# Mutating a nanobody against a viral DUF4326 protein

The target is a viral DUF4326 domain-containing protein, and the sequence used here may be just one domain of it. The site is almost entirely helical, with acidic side chains alongside a hydrophobic patch. All structures and binding effects described here are computed, and none is measured.

Target sequence: MEYITPVLINRHKGEFDVYIGRGTIWGNPHPIDPGQGISRQISIEMYREHLYKCLEDGTITVKDVLSLSGKRIGCSCSPLPCHGDVIIEVFNCIVEMLEE

Starting nanobody: QVQLQESGGGLVQPGGSLRLSCAASGFTFSRYSMSWVRQAPGEGREWVSYIRNYGNTTYYADSVKGRFTIARDNVKNTLYLLMDSLKSDDTAVYYCARSPPGLRPYSENPEFVVWGQGTQVTVSS

This is the structural model for those sequences.
């Protein structure tokens, strides 16, 4: 089976297939909060920790990640960096292993 | 081509120590989580320890907690298992394994795991 990297879409600027924001399993519980010292970069790194924990405890599975193949994944921040970039990073690593 | 090569096994007395190494090549080592898995004669493979590809996060099977330490050197592309207070129950072939990002319990996803050749550890009373 051939896997196709998901594409980030700003939900305010285009159509998408899967929402990855708040209220979904993909949501970032650590939003940007300058008042608390949480910059965009810090928020993304806190999400990386969150996503890895979900994968390690099974809250998000390999099947869940692979289900994003070929999908337009909707966020609120593209083209700015966001938690969706971490999801794509993990997707690509899993696919790389499957294709070896 | 992806390759994992374990070394450092041997014969040791109970209470002794060993350091296992796993040299990795053919892939970007720092992008992948890594595990040690062992197999005693006539038994299935048992997960021993896991280290995430970033940060300081490690996990251990209850049978080895406090005695074994997993470590990695992303510059040298090498995974380590430092084994202290060895017991006869630790006798096994030890395998280095590459895991998908974030996956600690590799047994749920065996098709993703790349294995080394193994190194024999024998703890003889």
């Amino acid at each position: 089976m051939e896997y196709i990297t998901p594409v980030l879409i700003n939900r305010h600027k285009g159509e998408f297939d899967v929402y990855i924001g708040r209220g979904t399993i993909w949501g970032n519980p650590h939003p940007i909060d300058p008042g608390q010292g949480i910059s965009r970069q810090i928020s993304i790194e806190m999400y990386r920790e969150h996503l890895y924990k979900c994968l390690e405890d099974g809250t998000i599975t390999v099947k869940d990640v692979l289900s994003l193949s070929g999908k337009r994944i909707g966020c609120s921040c593209s083209p700015l960096p966001c938690h969706g970039d971490v999801i794509i990073e993990v997707f690509n690593c899993i696919v790389e292993m499957l294709e070896e | 081509q992806v390759q994992l090569q374990e070394s450092g096994g041997g014969l040791v007395q109970p209470g002794g120590s060993l350091r296992l190494s796993c040299a990795a090549s053919g892939f970007t080592f720092s992008r992948y989580s890594m595990s040690w898995v062992r197999q005693a004669p006539g038994e299935g493979r048992e997960w021993v320890s896991y280290i995430r590809n970033y940060g300081n996060t490690t996990y251990y099977a209850d049978s080895v907690k406090g005695r074994f330490t997993i470590a990695r050197d992303n510059v040298k592309n090498t995974l380590y298992l430092l084994m202290d207070s060895l017991k006869s129950d630790d006798t096994a072939v030890y395998y280095c394994a590459r895991s998908p990002p974030g996956l600690r319990p590799y047994s749920e996803n065996p098709e993703f795991v790349v294995w080394g050749q193994g190194t024999q550890v024998t703890v003889s009373s």

In the starting model, the binder's CDR1 loop meets target Glu96 and Met97, while CDR2 faces target Arg48, Glu49, Tyr52 and Glu56. CDR3 reaches from target Tyr52 and Glu56 across Val62, Cys93, Ile94, Met97 and Leu98 to Glu100. Each mutant is built on and compared with the working design, meaning the best sequence so far.

## R31K/S99T

Assuming the binder acquires R31K/S99T, the complex is predicted to be more stable. In CDR1, lysine keeps the salt bridge that arginine makes with target Glu96. In CDR3, threonine only grazes target Met97, as serine does. These unchanged contacts do not explain the gain. Both mutations enter the working design.

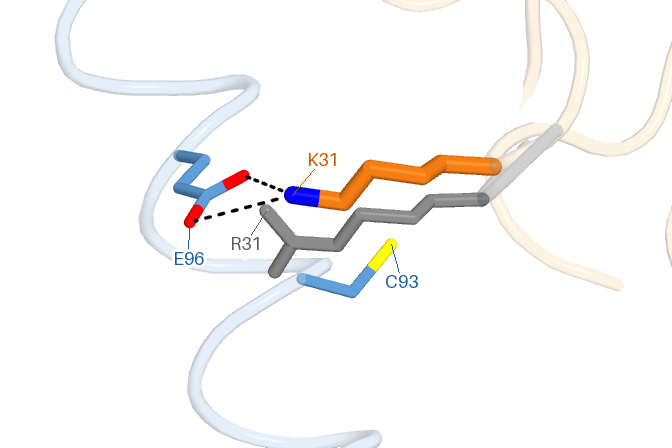
R31K near target Cys93 and Glu96, with the old side chain gray, the new one orange and target residues blue. The close-ups each come from a single predicted structure, whose polar contacts are dashed; the text counts only contacts that most of the models share.

## R52N/R98Y

With R52N/R98Y, predicted binding weakens sharply. Binder Arg52 in CDR2 forms salt bridges with target Glu49 and Glu56 and rests against Tyr52. Binder Arg98 in CDR3 pairs with target Glu100 and lies against Met97. The mutant cannot be placed reliably, so its contacts are unknown, but removing positive charge opposite acidic residues is a plausible cause. The working design stands.

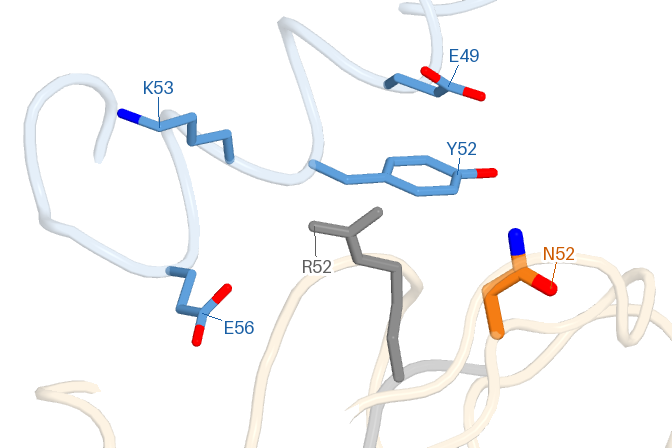
R52N with target Glu49, Tyr52, Lys53 and Glu56.

## N56G/Y106D

Evaluated computationally, N56G/Y106D helps binding. Neither binder position, 56 in CDR2 or 106 in CDR3, contacts the target consistently before or after. Elsewhere, binder Tyr54 gains a hydrogen bond to the backbone of target Glu49. Glycine might let CDR2 settle differently, but either mutation could be responsible. Both are carried forward.

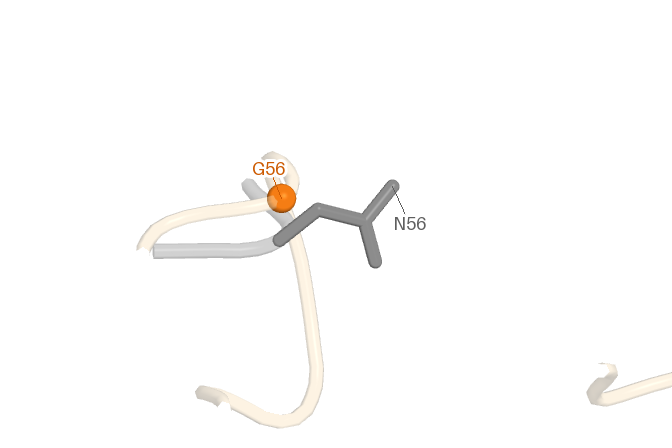
N56G, with no target residue near enough to draw.

## N53T/P100G

If the binder takes on N53T/P100G, the complex is expected to be far less stable. In CDR2, Thr53 sits against target Tyr52, which Asn53 only brushes in the working design. In CDR3, Gly100 gives up most of proline's contact with target Met97. Binder Arg98 also leaves that methionine, although binder Val2 gains contact with target Glu100. Exchanging a rigid residue for a very flexible one may loosen CDR3. The pair is dropped.

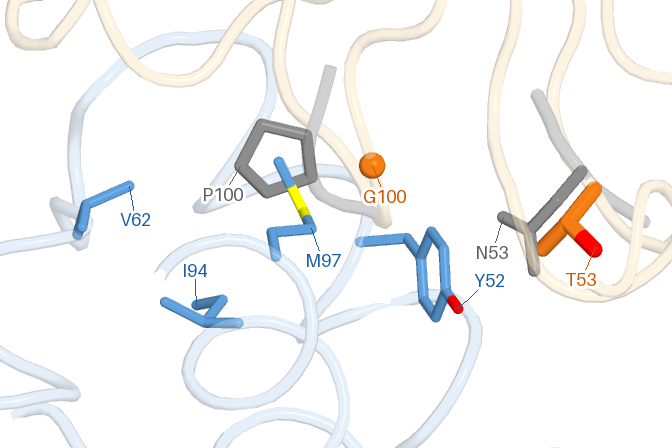
P100G and N53T with target Tyr52, Val62, Ile94 and Met97.

## K31N/Y50F

With K31N/Y50F, modelled binding weakens greatly. Binder Asn31 loses lysine's salt bridge to target Glu96 and merely skims Cys93. In CDR2, Phe50 lacks the hydroxyl that Tyr50 offers target Glu56, and most of the packing goes too. Binder Tyr32 gains contact with target Cys93, and binder Tyr54 moves its hydrogen bond from the target Glu49 backbone to Glu45. Each mutation deprives a carboxylate of a partner, so either could be costly. Neither is kept.

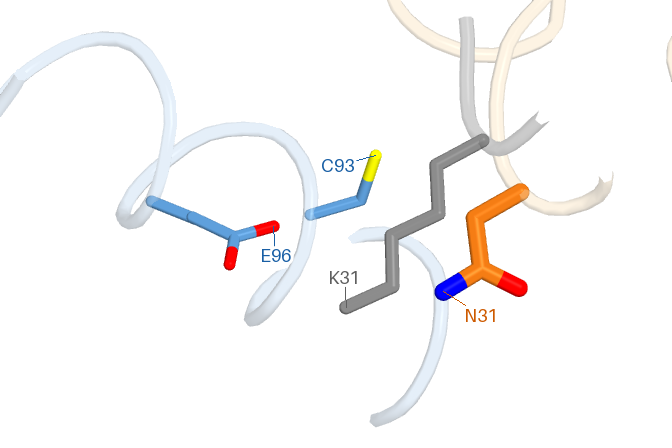
K31N beside target Cys93 and Glu96.

## T99S/V113I

When evaluated, T99S/V113I hurts predicted binding. Binder position 99 grazes target Met97 with either side chain, while the faint contact of binder Val113 with that methionine disappears with isoleucine. Binder Tyr54 adds a hydrogen bond to the backbone of target Arg48. These small shifts leave the loss unexplained, and both CDR3 mutations are discarded.

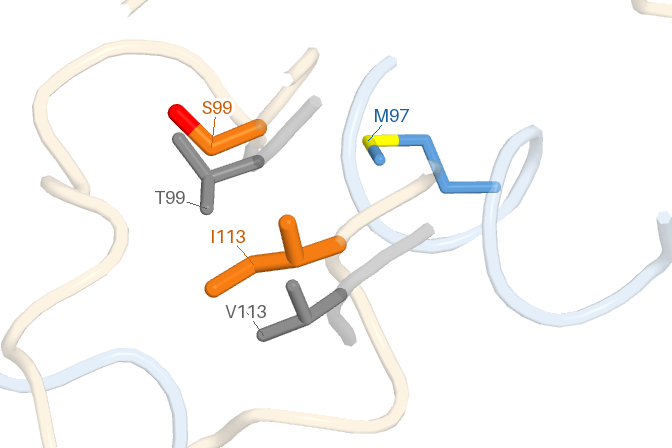
T99S and V113I near target Met97.

## Y50F/F112Y

Should the binder acquire Y50F/F112Y, the modelled complex becomes much less stable. Binder Phe50 again loses the hydrogen bond and close packing with target Glu56. In CDR3, Tyr112 covers target Val62, Ile94 and Leu98 just as Phe112 does, but brings a polar hydroxyl to a nonpolar surface. Both mutants containing Y50F fare badly, which suggests that the Tyr50 hydroxyl matters, though neither isolates it. The working design is unchanged.

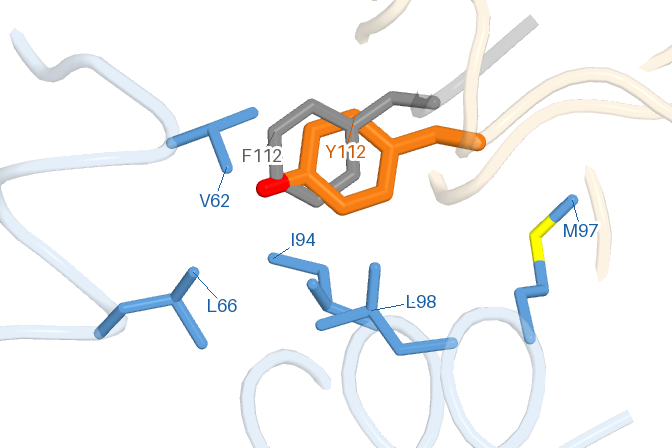
F112Y with target Val62, Leu66, Ile94, Met97 and Leu98.

## K31R/N53H

With K31R/N53H, binding is predicted to weaken. Binder Arg31 preserves the salt bridge to target Glu96. Binder His53 packs against target Tyr52 and hydrogen-bonds to it, where asparagine makes only a glancing contact. The contacts look richer and do not account for the result, a reminder that an added interaction need not be a net gain. The pair is set aside.

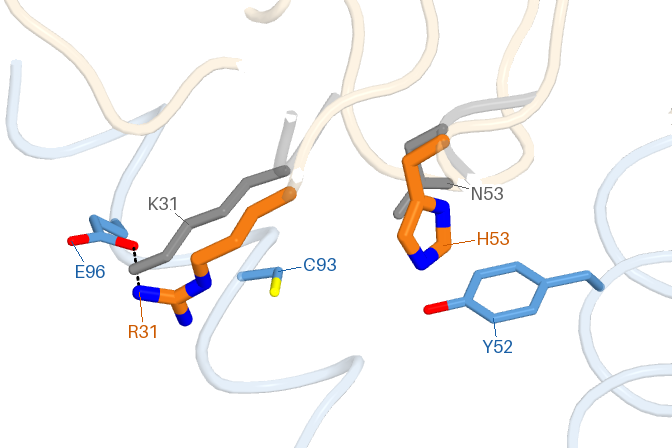
K31R and N53H with target Tyr52, Cys93 and Glu96.

## T99S

Evaluated alone, T99S hurts computed binding. Both side chains hardly reach target Met97, but other contacts vanish: binder Lys31 loses its salt bridge to target Glu96, binder Gly102 its backbone hydrogen bond with target Glu56, and binder Leu103 its packing against target Val62. Threonine's branched side chain may therefore help hold CDR3 in shape. Thr99 stays.

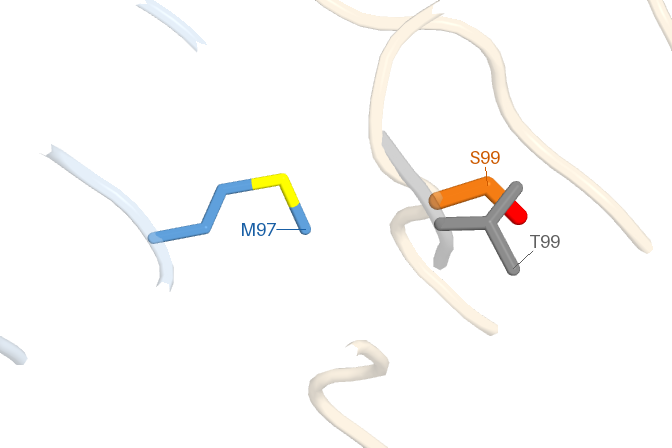
T99S beside target Met97.

## R52A

Assuming the binder acquires R52A, the complex is predicted to be far less stable. Alanine retains none of arginine's contacts with target Glu49, Tyr52 and Glu56. Binder Tyr50 also lets go of target Glu56, and binder Tyr54 of the target Glu49 backbone. Binder Arg104 now pairs with target Glu56 and binder Phe112 meets target Met97, without making up the loss. This single mutation suggests that Arg52 anchors the surrounding CDR2 contacts, and arginine is retained.

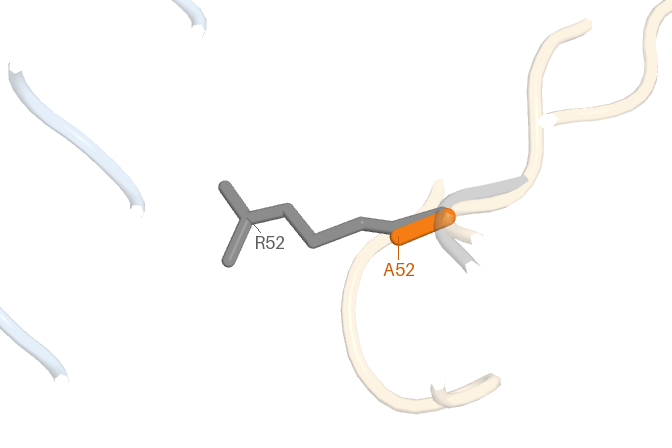
R52A, with the old binder laid onto the new pose and no target residue close enough to draw.

## P100L

With P100L, predicted binding weakens. Binder Leu100 keeps proline's contact with target Met97 and extends to Ile94, so lost packing is not the explanation. Proline's ring restricts the backbone, and that restraint may be worth more than extra hydrophobic surface. The working design keeps Pro100.

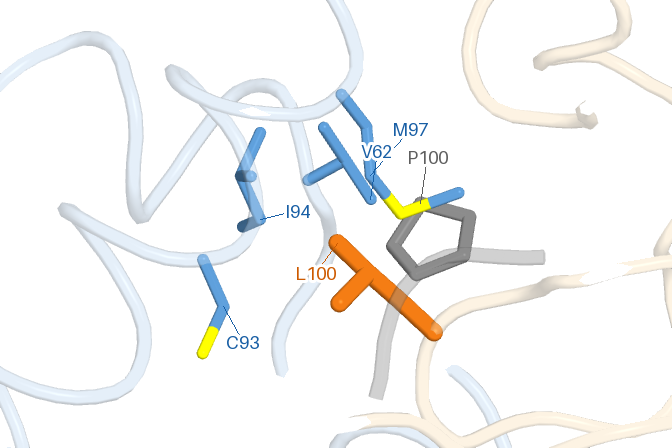
P100L with target Val62, Cys93, Ile94 and Met97.

## Y59M

On evaluation, Y59M helps predicted binding. Binder Tyr59 in CDR2 both hydrogen-bonds to target Glu56 and packs against it, whereas methionine keeps only the packing. The contacts alone do not explain the gain. Perhaps the hydrogen bond is dispensable because binder Tyr50 and Arg52 already serve that carboxylate, and a flexible side chain fits more easily. Met59 joins the working design.

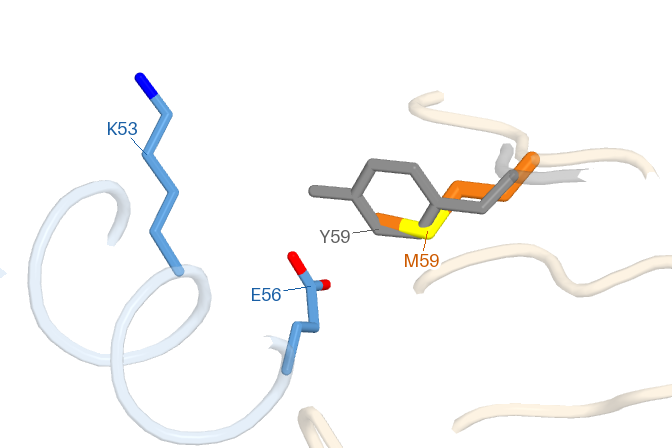
Y59M near target Lys53 and Glu56.

## P100E/V114E

If the binder takes on P100E/V114E, the complex is expected to be much less stable. In the current working design, binder Pro100 lies against target Ile94 and Met97, and binder Val114, also in CDR3, brushes target Met97 and Glu100. No trustworthy arrangement emerges for the mutant. New carboxylates would probably suit neither the hydrophobic patch nor the target's nearby negative charge. Both mutations are rejected.

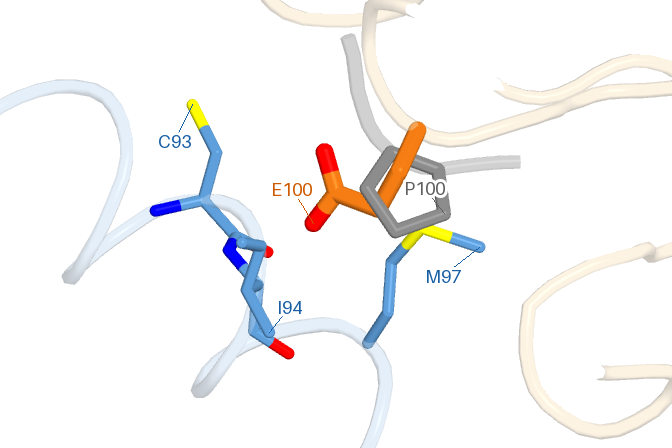
P100E with target Cys93, Ile94 and Met97.

## Y32T/E111T

With Y32T/E111T, computed binding falls steeply. Binder Tyr32 in CDR1 hydrogen-bonds to target Glu96 and leans on Met97, while the shorter threonine only grazes Met97. In CDR3, Thr111 loses the faint contact of Glu111 with target Leu98. Binder Lys31 also comes away from target Cys93, and binder Phe112 from target Ile94. Losing tyrosine's reach seems the likelier cause, though it is not tested alone. Neither mutation is kept.

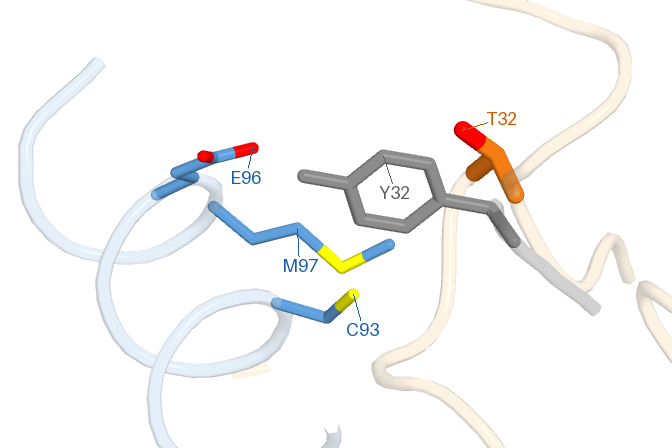
Y32T with target Cys93, Glu96 and Met97.

## R98K/P101L

Evaluated together, R98K/P101L badly hurts predicted binding. Binder Lys98 keeps arginine's salt bridge with target Glu100 and its contact with Met97. Leu101 in CDR3 keeps proline's packing against target Tyr52 and Cys93 and adds Val90, while binder Lys31 loses target Cys93. So large a drop is not evident from these contacts, and it may reflect a change in loop shape. The working design stands.

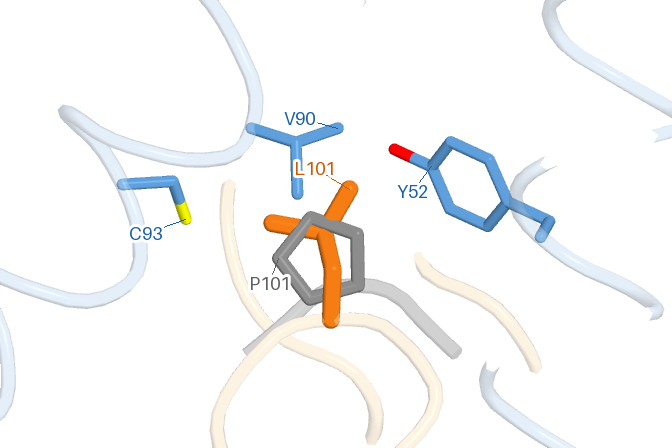
P101L with target Tyr52, Val90 and Cys93.

## P100F

Should the binder acquire P100F, the modelled complex becomes less stable. Phenylalanine adds target Val90 and Cys93 to proline's partners, Ile94 and Met97, but its neighbours rearrange. Binder Pro101 trades target Cys93 for Leu55, and binder Gly102 loses its backbone hydrogen bond with target Glu56. Binder Leu103 gains target Met97, and binder Tyr54 bonds to the backbone of target Arg48. As with leucine, extra packing seems not to repay the loss of proline's geometry. Pro100 stays.

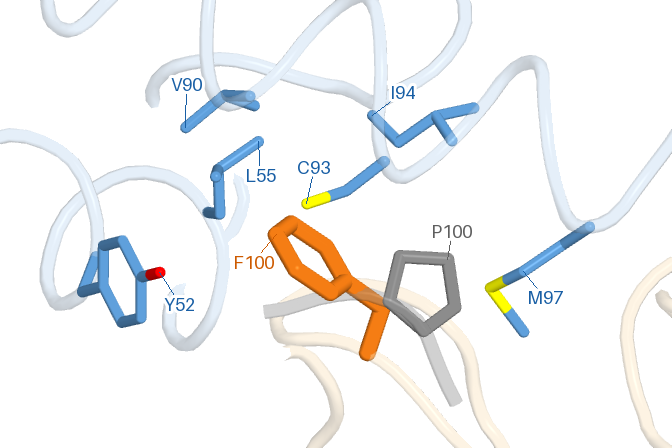
P100F with target Tyr52, Leu55, Val90, Cys93, Ile94 and Met97.

## R52L/R104T

With R52L/R104T, binding is predicted to weaken greatly. Binder Arg52 bridges target Glu49 and Glu56, whereas Arg104 in CDR3 only skims that same Glu56. The mutant's position on the target is too uncertain to assign contacts. Like asparagine and alanine, leucine cannot supply the salt bridges at position 52, a likely common thread. The pair is discarded.

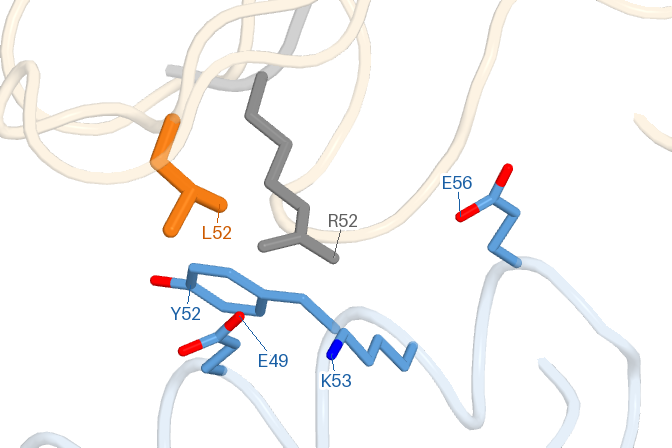
R52L with target Glu49, Tyr52, Lys53 and Glu56.

## R98D/P100S

When evaluated, R98D/P100S severely hurts computed binding. It replaces binder Arg98, which pairs with target Glu100, and binder Pro100, which rests on target Ile94 and Met97. The model gives no dependable placement for the mutant. Aspartate may repel the target's glutamate, and serine may cost both packing and rigidity. Neither is adopted.

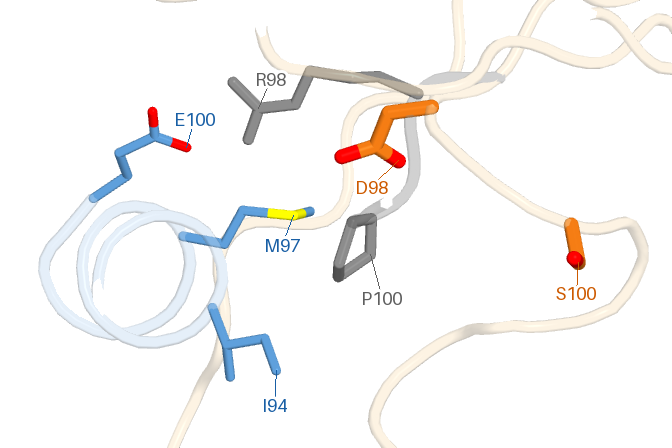
P100S and R98D laid onto the earlier design's pose, with target Ile94, Met97 and Glu100.

## R31K/N56G/Y59M/S99T/Y106D

The best design overall carries R31K/N56G/Y59M/S99T/Y106D. It is predicted to bind far better than the starting nanobody, and its interface is modelled with moderate confidence.

Final nanobody: QVQLQESGGGLVQPGGSLRLSCAASGFTFSKYSMSWVRQAPGEGREWVSYIRNYGGTTMYADSVKGRFTIARDNVKNTLYLLMDSLKSDDTAVYYCARTPPGLRPDSENPEFVVWGQGTQVTVSS

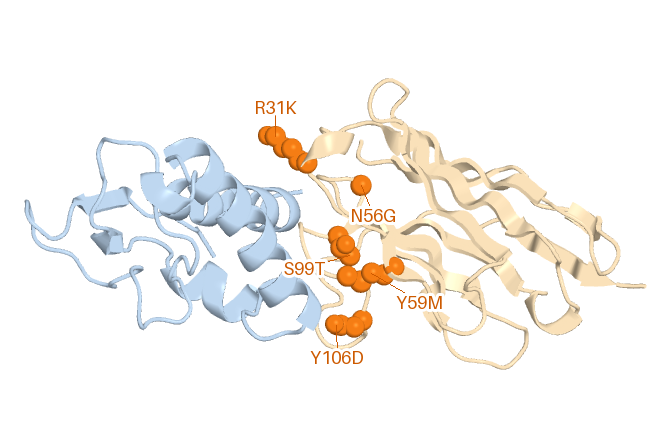
The whole final complex, with the target pale blue, the binder pale orange and side chains that differ from the start as orange spheres.

## What this target wants from a binder

The predictions favor positive charge and hydrogen-bond donors opposite the target's glutamates. The clearest case is binder Arg52, which spans target Glu49 and Glu56. Paired mutations also suggest keeping binder Tyr50 against target Glu56, binder Tyr32 against target Glu96, and binder Arg98 against target Glu100. Binder Asn53 and Tyr54 complete the CDR2 surface around target Tyr52.

Over the hydrophobic patch, the predictions favor a nonpolar CDR3 that keeps its shape. Binder Pro100 covers target Ile94 and Met97, binder Pro101 meets target Tyr52 and Cys93, and binder Gly102 bonds to the target backbone at Glu56. Binder Leu103 and Phe112 share target Val62, with the phenylalanine extending to target Ile94 and Leu98.

The predicted gains come from around this core. Single mutations support binder Met59 and Thr99, while Lys31, Gly56 and Asp106 arrive only in pairs and cannot be credited individually. In the final model, binder Lys31 rests against target Cys93 rather than pairing with Glu96.

The predictions argue against neutral replacements for binder Arg52 and against larger side chains at binder position 100, even when they add contacts. With less certainty, they also discourage stripping the hydroxyl from binder Tyr50, shortening Tyr32, and placing acidic residues at binder positions 98, 100 or 114.